A binder for this site on an aspartate/glutamate racemase family protein from Actinomycetes faced two kinds of chemistry at once. An exposed stretch of backbone offered hydrogen bonds, which demand precise geometry, while the flanking helices offered nonpolar surface interspersed with charges. Covering the one without leaving the other unsatisfied was the problem set for a 64-residue minibinder.

The target sequence was: MGEAAAYLAQKAQGLERAGADFIACGSNTMHRVSPAIEAAVSVPFLHIVDVVAQAARRAGVGALGLLGTLPVMEAGFYQDRLASHGLSIVAPAEDDRAFVDRVIFDELTFNVFTDDSRREYVRVMHDLRDRGAEAIVLGCTEITQLVGPNDFPSLPLLDSTALHVEAIVNVSLTEK

The starting binder was: REELVRFVEEVIRLARERDPSGLAPVILGRRSDGRYVIAANPDKPPEPVAAADASEEDLRRVLQ

Folding the sequences together gives this model.
């Protein structure tokens, strides 16, 4: 983890030297080293969890089900950042977290989208709702290609990547 | 607006395609002249890209 933090911090400094007015990272999972990135530059870092939190507040929800890689669901950086916005997470049960992560790396990153995996994701999403989630965060880029609102209409789905892209564009269009 | 959204989405998509493990994610920023600067490869300096002029082939080259 220290090597990844140093690497991304160094790359962020390179973007700042090249004239960047803000920095964004295109990975939910690698936001776990965002403190190193933020410490390395003077320009704003557009943190994906802050963007998700703002969307949750606009939707009036306080407890968020969270699907993503194991670090996203378990490592605490997502939970801690959301807590600073007054929000909490509902993570899947341990075996379900392992399953969700395995599908990402074994199937979704290779563009494999099966009915069996979709059905199991929907089951996990129902479990999250039953355990108190008021919306579900899709915390990995590829998950939106497997499940969408038509597959699980019971709660709002917060597409973290789409929300982040919109925030990046909004900052890009904001005059200084 | 829609043009910039598609551009940023494409940058992220192509970066994931070239690094499915997620170990070297893309980072990006925007310069005051409106061009984006993108860093996806640890050994390659950031390259400015104008969203209006960037084809998929241009982005694949930048993300290399």
């Amino acid at each position: 983890m220290g090597e990844a933090a140093a690497y991304l911090a160094q790359k962020a400094q390179g973007l700042e030297r090249a004239g960047a007015d803000f920095i964004a990272c295109g990975s939910n999972t690698m936001h776990r080293v965002s403190p190193a990135i933020e410490a390395a530059v003077s320009v704003p870092f557009l943190h994906i969890v802050d963007v998700v939190a703002q969307a949750a507040r606009r939707a009036g929800v306080g407890a968020l089900g969270l699907l993503g890689t194991l670090p996203v669901m378990e490592a605490g950086f997502y939970q801690d950042r959301l807590a600073s916005h007054g929000l909490s997470i509902v993570a899947p049960a341990e075996d379900d977290r392992a399953f969700v992560d395995r599908v990402i790396f074994d199937e979704l990153t290779f563009n494999v989208f099966t009915d069996d995996s979709r059905r199991e994701y929907v089951r996990v999403m129902h479990d999250l709702r039953d355990r108190g989630a008021e919306a579900i965060v899709l915390g990995c880029t590829e998950i939106t290609q497997l499940v969408g609102p038509n597959d699980f209409p019971s709660l709002p789905l917060l597409d973290s990547t789409a929300l982040h892209v919109e925030a990046i564009v909004n900052v890009s269009l904001t005059e200084k | 607006r829609e043009e910039l959204v598609r551009f940023v989405e494409e940058v992220i998509r192509l970066a994931r395609e070239r690094d499915p493990s997620g170990l070297a994610p893309v980072i990006l920023g925007r310069r005051s002249d409106g061009r984006y600067v993108i860093a996806a490869n640890p050994d390659k300096p950031p390259e400015p890209v104008a969203a209006a002029d960037a084809s998929e082939e241009d982005l694949r080259r930048v993300l290399q």

All structures and binding outcomes described here came from computation, not measurement.

In the starting model, binder Val26, Leu28 and Arg30 paired backbone to backbone with target Gly26, Ala24 and Asp21. Binder Ile27 nestled among target Leu8, Lys11, Ala12, Leu15 and Cys25. The binder's first helix laid Leu4, Val5 and Val8 against the target helix bearing Val165 and Val169, and its Arg16 formed a salt bridge with target Glu142. Each step made substitutions in the parent, the best binder up to that point.

The first step, Arg1Gln + Ala24Arg + Leu28Lys + Tyr36Phe, sent computed binding sharply down. No reliable bound arrangement emerged, so the new contacts were unknown. Phenylalanine lacked the hydroxyl with which binder Tyr36 had bonded to target Ser172, and lysine put a charge in the pairing strand. Either might have hurt, but the four substitutions could not be judged separately.

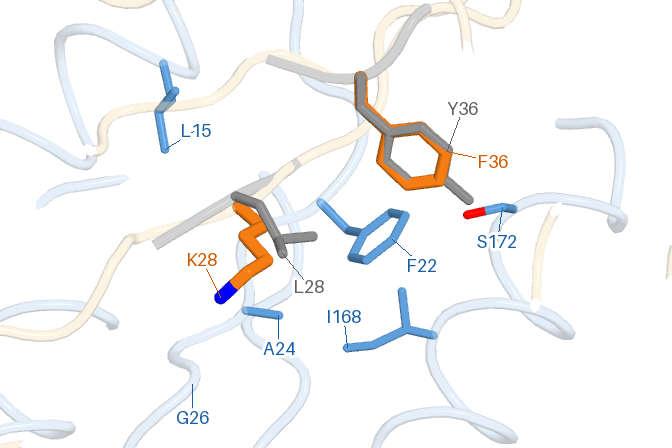
Binder Leu28Lys and Tyr36Phe near target Ala24, Ile168 and Ser172, with old side chains gray, new ones orange and target residues blue. Dashes in these pictures mark polar contacts in a single prediction; only those that persist from model to model count as bonds in the text.

With Arg16Asn + Asn41Tyr + Pro42Leu + Lys44Tyr, the modelled interface deteriorated severely. Again the binder could not be placed with confidence. A short, neutral asparagine could not reproduce the salt bridge to target Glu142, and the loop beside target Tyr7 lost a stiffening proline. Both were plausible causes.

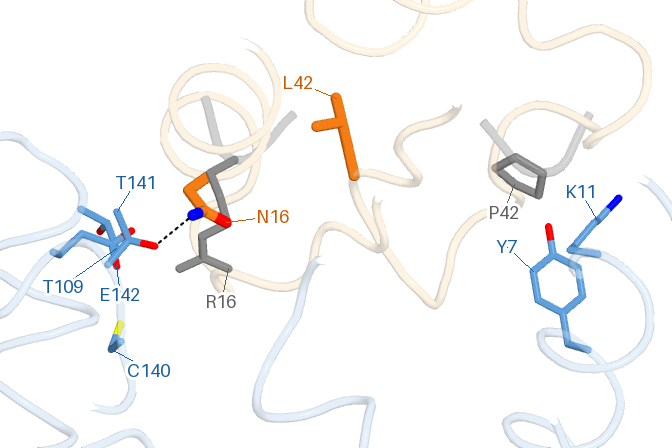
Binder Arg16Asn and Pro42Leu with target Tyr7, Lys11 and Glu142.

Arg30Thr + Ala39Trp left computed binding about level, and the parent was retained. Binder Thr30 gave up the salt bridge to target Asp21 but kept the backbone bond there, along with packing against target Phe22 and Ser172. Binder Trp39 added contact with target Gly14 and a backbone hydrogen bond to target Lys11. Either the arginine's charge mattered little, or gains and losses cancelled.

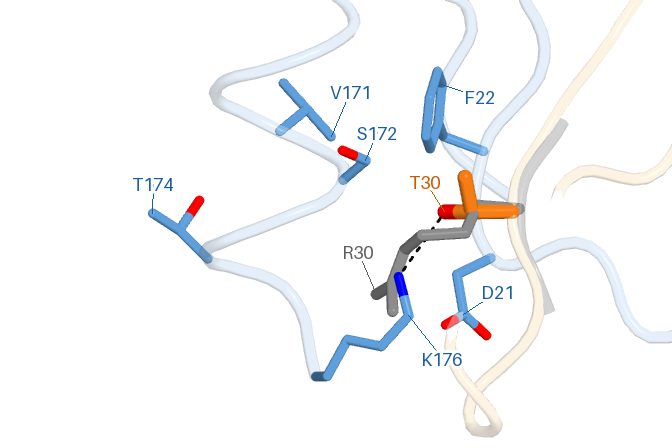
Binder Arg30Thr beside target Asp21, Phe22 and Ser172.

Expected affinity was also essentially unchanged by Glu9Met + Ile12Leu, which was not carried forward. Methionine lay against target Val165 as glutamate had, and binder position 12 only grazed the target with either isomer. A more hydrophobic side chain apparently earned little when it reached no new surface.

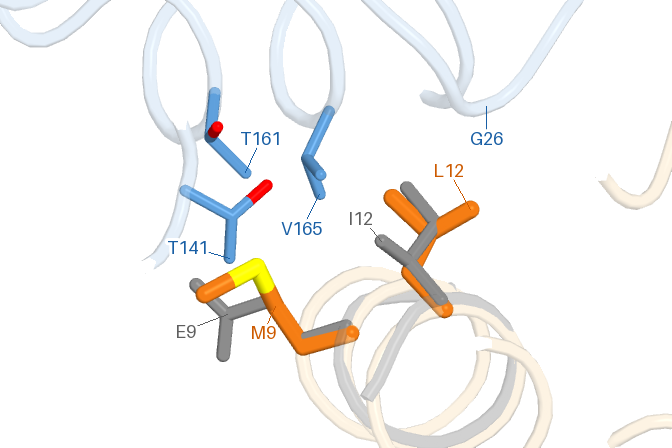
Binder Ile12Leu and Glu9Met with target Gly26, Thr161 and Val165.

Arg16Tyr + Val26Ile was expected to reduce affinity. The tyrosine bonded to the backbone of target Gly26 and rested on target Thr141, but the salt bridge to target Glu142 was gone. Binder Ile26 preserved its backbone pairing, while binder Ala24 slipped off target Tyr7. The new contacts seemed a poor exchange for the ion pair, although the extra bulk at position 26 could have contributed.

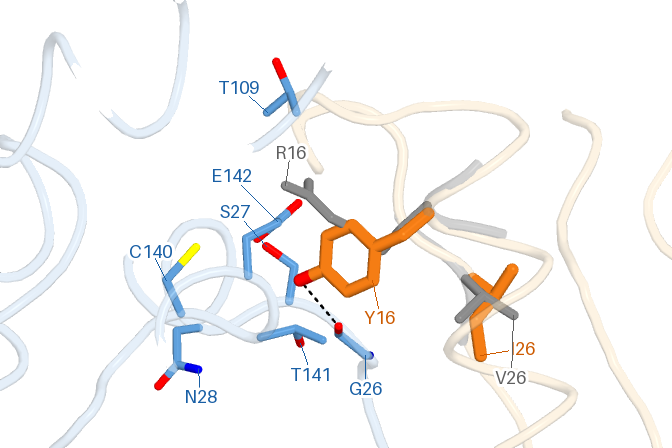
Binder Arg16Tyr and Val26Ile near target Gly26, Thr141 and Glu142.

Computed binding went down with Val5Met + Ile12Asp + Ile27Gly + Arg30Ala. Glycine emptied the nonpolar pocket around target Leu8, Ala12 and Leu15, and aspartate brought a charge to a formerly hydrophobic position. Binder Ala30 kept its backbone bond but lost its salt bridge and its hold on target Ser172. Gains elsewhere, including binder Met5 against target Glu166, did not compensate. The vacated pocket was a likely cost, though it was not tested alone.

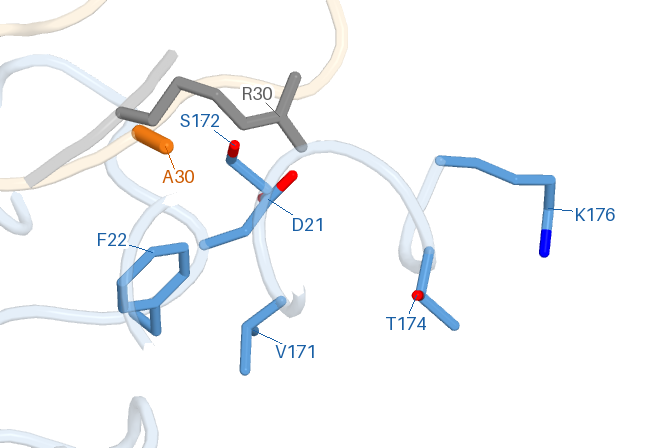
Binder Arg30Ala beside target Asp21, Phe22 and Ser172.

The next step, Gly22Asp + Ala24Arg, improved the modelled interface and supplied a new parent. Where binder Gly22 had merely brushed target Met30, aspartate packed against it and hydrogen-bonded to target Ser27. Binder Arg24 lay on target Tyr7, as alanine had, and binder Ile27 shifted its contacts toward target Ile23 and Ile37. A carboxylate is a good acceptor for a serine hydroxyl, and arginine offers an aromatic ring more surface than alanine does, so both may have helped.

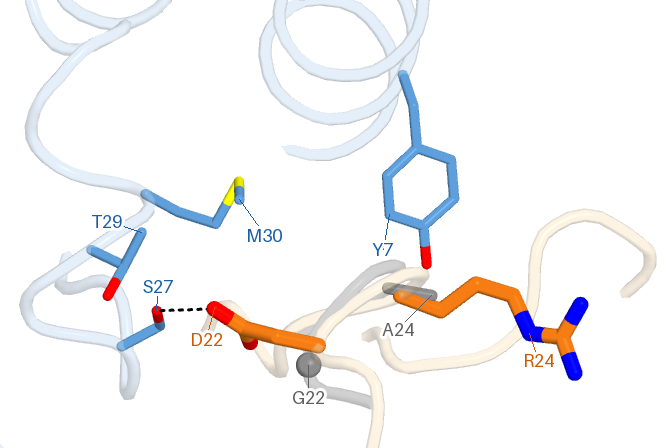
Binder Gly22Asp and Ala24Arg with target Tyr7, Ser27 and Met30.

On this parent, Leu28Ser + Tyr36Leu caused a large fall in computed binding. The model gave no trustworthy placement to inspect. Serine could in principle have kept the backbone bond to target Ala24, but it offered less nonpolar bulk to support the strand, and leucine could not replace the tyrosine's hydrogen bond to target Ser172. The same two binder positions had been altered in the first step, with a similar result.

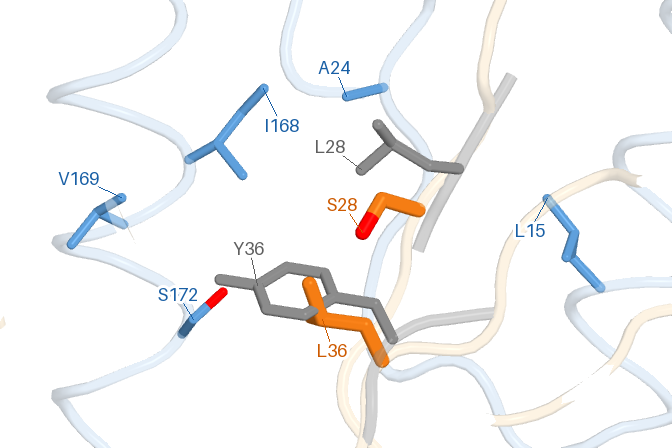
Binder Leu28Ser and Tyr36Leu near target Ala24, Ile168 and Ser172.

Leu28Met + Arg30Val was expected to enhance affinity, and both substitutions were carried forward. The backbone bonds to target Ala24 and Asp21 persisted, and valine still covered target Phe22 and Ser172. The arginine's bond to the backbone of target Ser172 was lost, but its salt bridge had already been absent in the parent. Binder Ser32 gained a backbone hydrogen bond to target Asp21. Valine's preference for extended backbone may have steadied the strand, though methionine's share was unresolved.

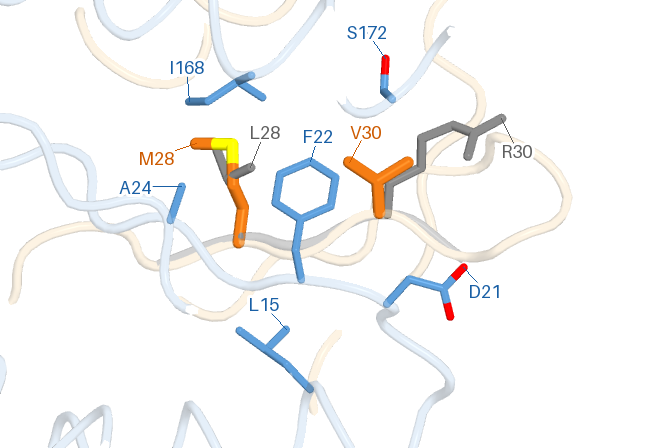
Binder Arg30Val and Leu28Met with target Asp21, Phe22, Ala24 and Ser172.

The modelled interface deteriorated after Ile27Leu + Tyr36Val. Leucine still occupied the pocket, trading target Ile23 and Ile37 for target Lys11. Valine, however, made no lasting contact, whereas binder Tyr36 had touched target Ile168 and bonded to target Ser172. Losing the tyrosine's reach appeared the likelier cause.

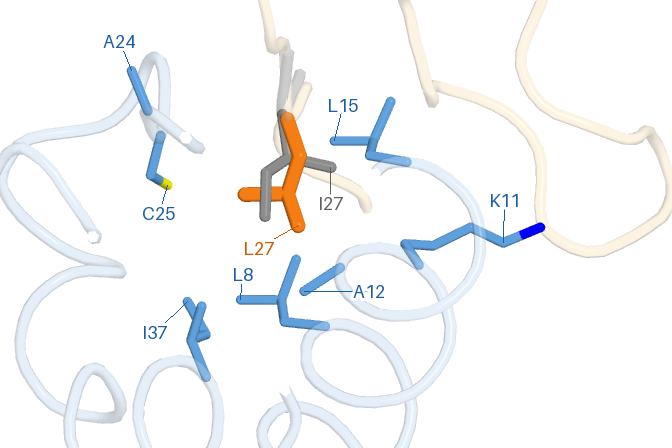
Binder Ile27Leu among target Leu8, Lys11, Leu15 and Ile37.

Leu4Ala + Ile27Leu + Pro42Ser + Leu63Phe also lowered computed binding. Binder Ala4 reached target Val169 but no longer Leu173, binder Leu27 missed target Leu15, and binder Ser42 gave up the proline's packing on target Tyr7. Binder position 63 stayed clear of the interface. Several small losses of nonpolar contact may have added up.

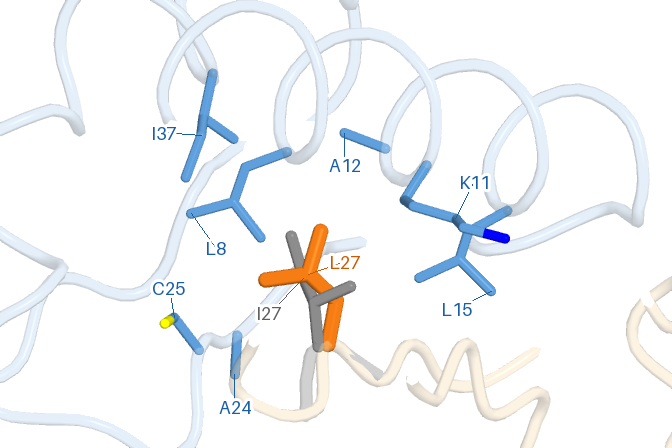
Binder Ile27Leu with target Leu8, Ala12, Leu15 and Cys25.

Arg24Gln + Lys44Leu was expected to reduce affinity greatly. The contacts did not explain this, since binder Gln24 still lay on target Tyr7 and binder Leu44 kept the backbone hydrogen bond to target Lys11. Both substitutions removed positive charge, but an electrostatic cause remained conjecture.

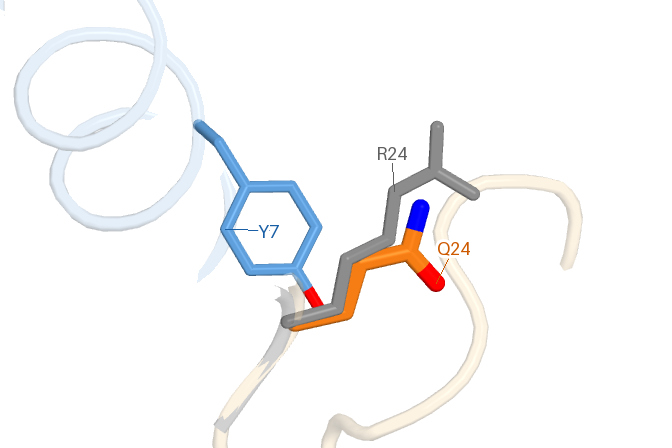
Binder Arg24Gln beside target Tyr7.

Computed binding dropped steeply with Leu4Ile + Arg16Asn + Ile27Leu + Pro42Val, and no dependable complex was obtained. Like the second step, this one removed the charged partner of target Glu142 together with the proline on target Tyr7. The recurrence cast suspicion on those changes without isolating either.

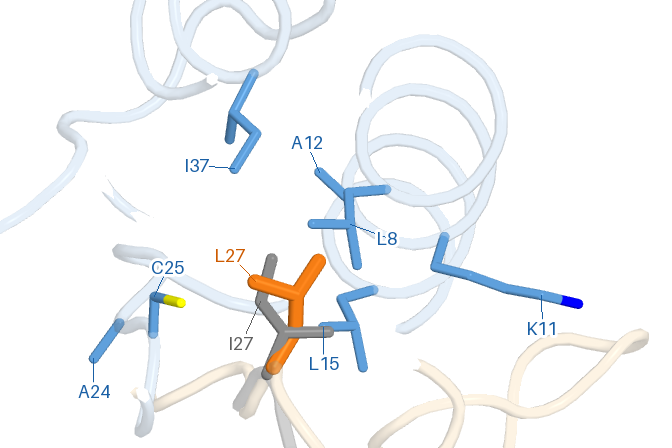
Binder Ile27Leu near target Leu8, Lys11, Ala12 and Leu15.

With Arg16Tyr + Arg31His, the modelled interface worsened. Histidine stayed against target Gly19 and added a bond to its backbone, but tyrosine made only glancing contact with target Glu142. Binder Arg24 also lost target Tyr7, and binder Tyr36 its bond to target Ser172. Every variant lacking binder Arg16 had fared worse than its parent, which suggested that the salt bridge mattered.

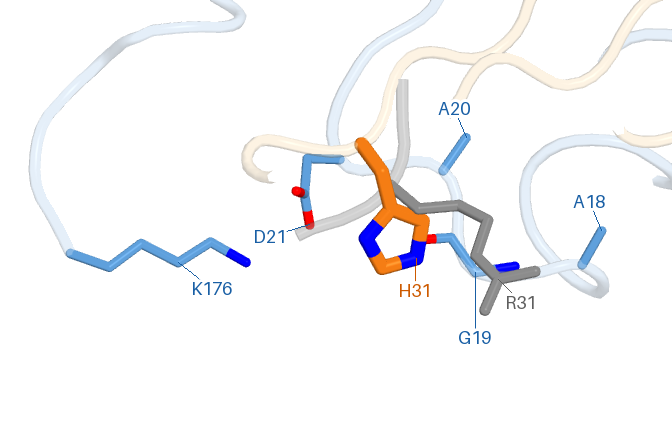
Binder Arg31His beside target Ala18, Gly19 and Asp21.

Glu17Asp + Asp22Ser brought computed binding down. Binder position 17 had no persistent target contact before or after, whereas Ser22 lost the hydrogen bond to target Ser27 and only skimmed target Met30. This supported a role for the carboxylate, although aspartate at position 17 might also have weakened the binder's helix.

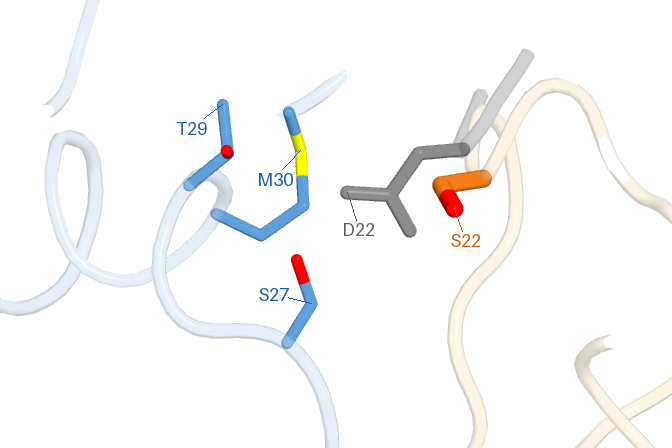
Binder Asp22Ser with target Ser27, Thr29 and Met30.

Ile27Leu + Ala40Gly + Pro42Ser + Pro48Val raised computed binding, and this design became the parent. Binder Gly40 made backbone hydrogen bonds to target Tyr7 and Lys11, where alanine had hardly made contact. Binder Ser42 left target Tyr7 but kept its backbone bond to target Lys11, while binder Asn41 and Lys44 lost theirs. Binder Leu27 filled the pocket, including target Leu15, and binder Val48 lay outside the interface.

Ile27Leu and Pro42Ser had appeared together in an earlier step that lowered computed binding, so their companions evidently mattered. Glycine's conformational freedom may have let the loop settle closer to the target helix, but no variant tested it alone.

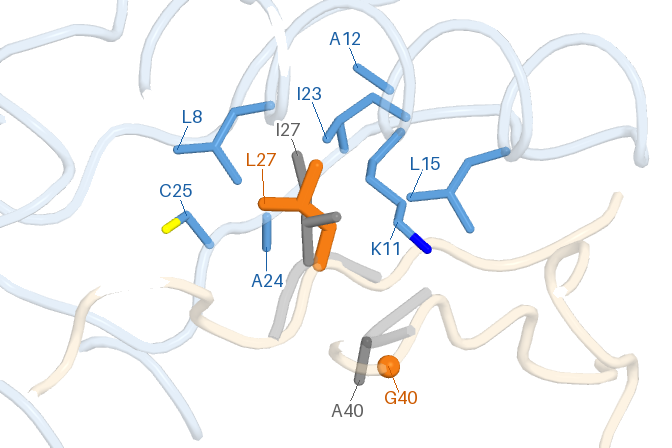
Binder Ile27Leu and Ala40Gly with target Leu8, Lys11, Leu15 and Cys25.

The modelled interface deteriorated markedly with Arg1Lys + Val5Glu + Arg24Asp + Leu27Arg. Binder Arg27 scarcely engaged the nonpolar pocket, and binder Glu5 sat close to the like charge of target Glu166. Lysine lost the arginine's links to target Glu166 and Asn170, and binder Asp24 came away from target Tyr7. Each substitution thus carried a plausible penalty, a charge at the pocket being an especially poor chemical match.

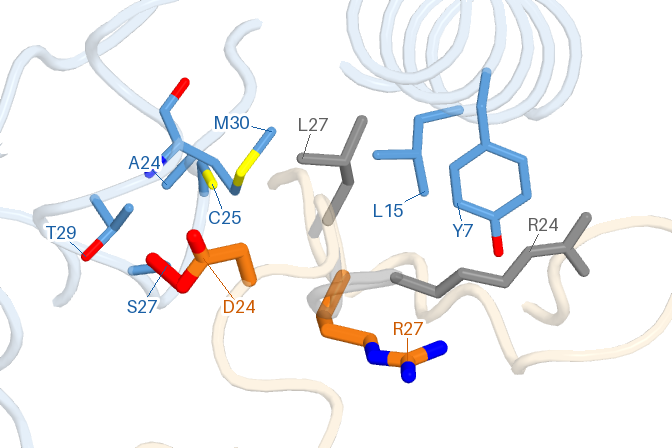
Binder Leu27Arg and Arg24Asp near target Tyr7, Leu15, Ala24 and Met30.

Met28Leu + Val30Arg, which restored two starting residues, was expected to reduce affinity. Arginine regained the salt bridge to target Asp21, and leucine packed against target Ala24 and Ile168. Elsewhere, though, binder Leu27 lost target Leu15 and binder Gly40 lost its bond to target Lys11. Richer local contacts may have come at the expense of overall fit; the methionine and valine pair had now been preferred in two backgrounds.

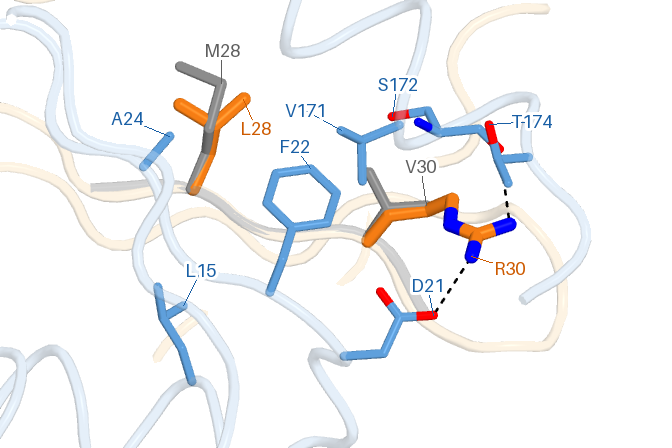
Binder Val30Arg and Met28Leu with target Asp21, Phe22, Ala24 and Ser172.

The best design overall therefore carried Gly22Asp + Ala24Arg + Ile27Leu + Leu28Met + Arg30Val + Ala40Gly + Pro42Ser + Pro48Val. Its computed binding was far above that of the starting binder, and its interface was predicted with confidence.

Its sequence was: REELVRFVEEVIRLARERDPSDLRPVLMGVRSDGRYVIAGNSDKPPEVVAAADASEEDLRRVLQ

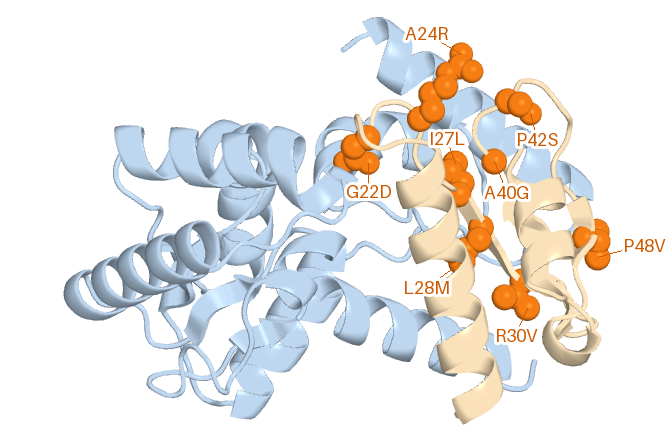
The whole final complex, with the target pale blue, the binder pale orange and side chains that differ from the start as orange spheres.

Taken together, the predictions favored a binder that paired its backbone at positions 26, 28 and 30 with target Gly26, Ala24 and Asp21, preferably using Met28 with Val30, and that placed leucine or isoleucine at position 27 in the pocket by target Leu8 and Leu15. Nonpolar binder residues at 4, 5 and 8 covered the target helix from Val165 to Leu173, and binder Pro25 lay on target Leu8 and Met30. Around this core, the preferred binder residues were Arg16 for target Glu142, Asp22 for target Ser27, Arg24 for target Tyr7 and Tyr36 for target Ser172, with Gly40 in a loop presenting its backbone to target Lys11.

The predictions disfavored designs that emptied or charged the pocket, put polar side chains at binder position 28, shortened binder Leu4, set an acid beside target Glu166 or removed the surrounding polar partners. Because substitutions always came in groups, these preferences were inferences, firmest where they recurred.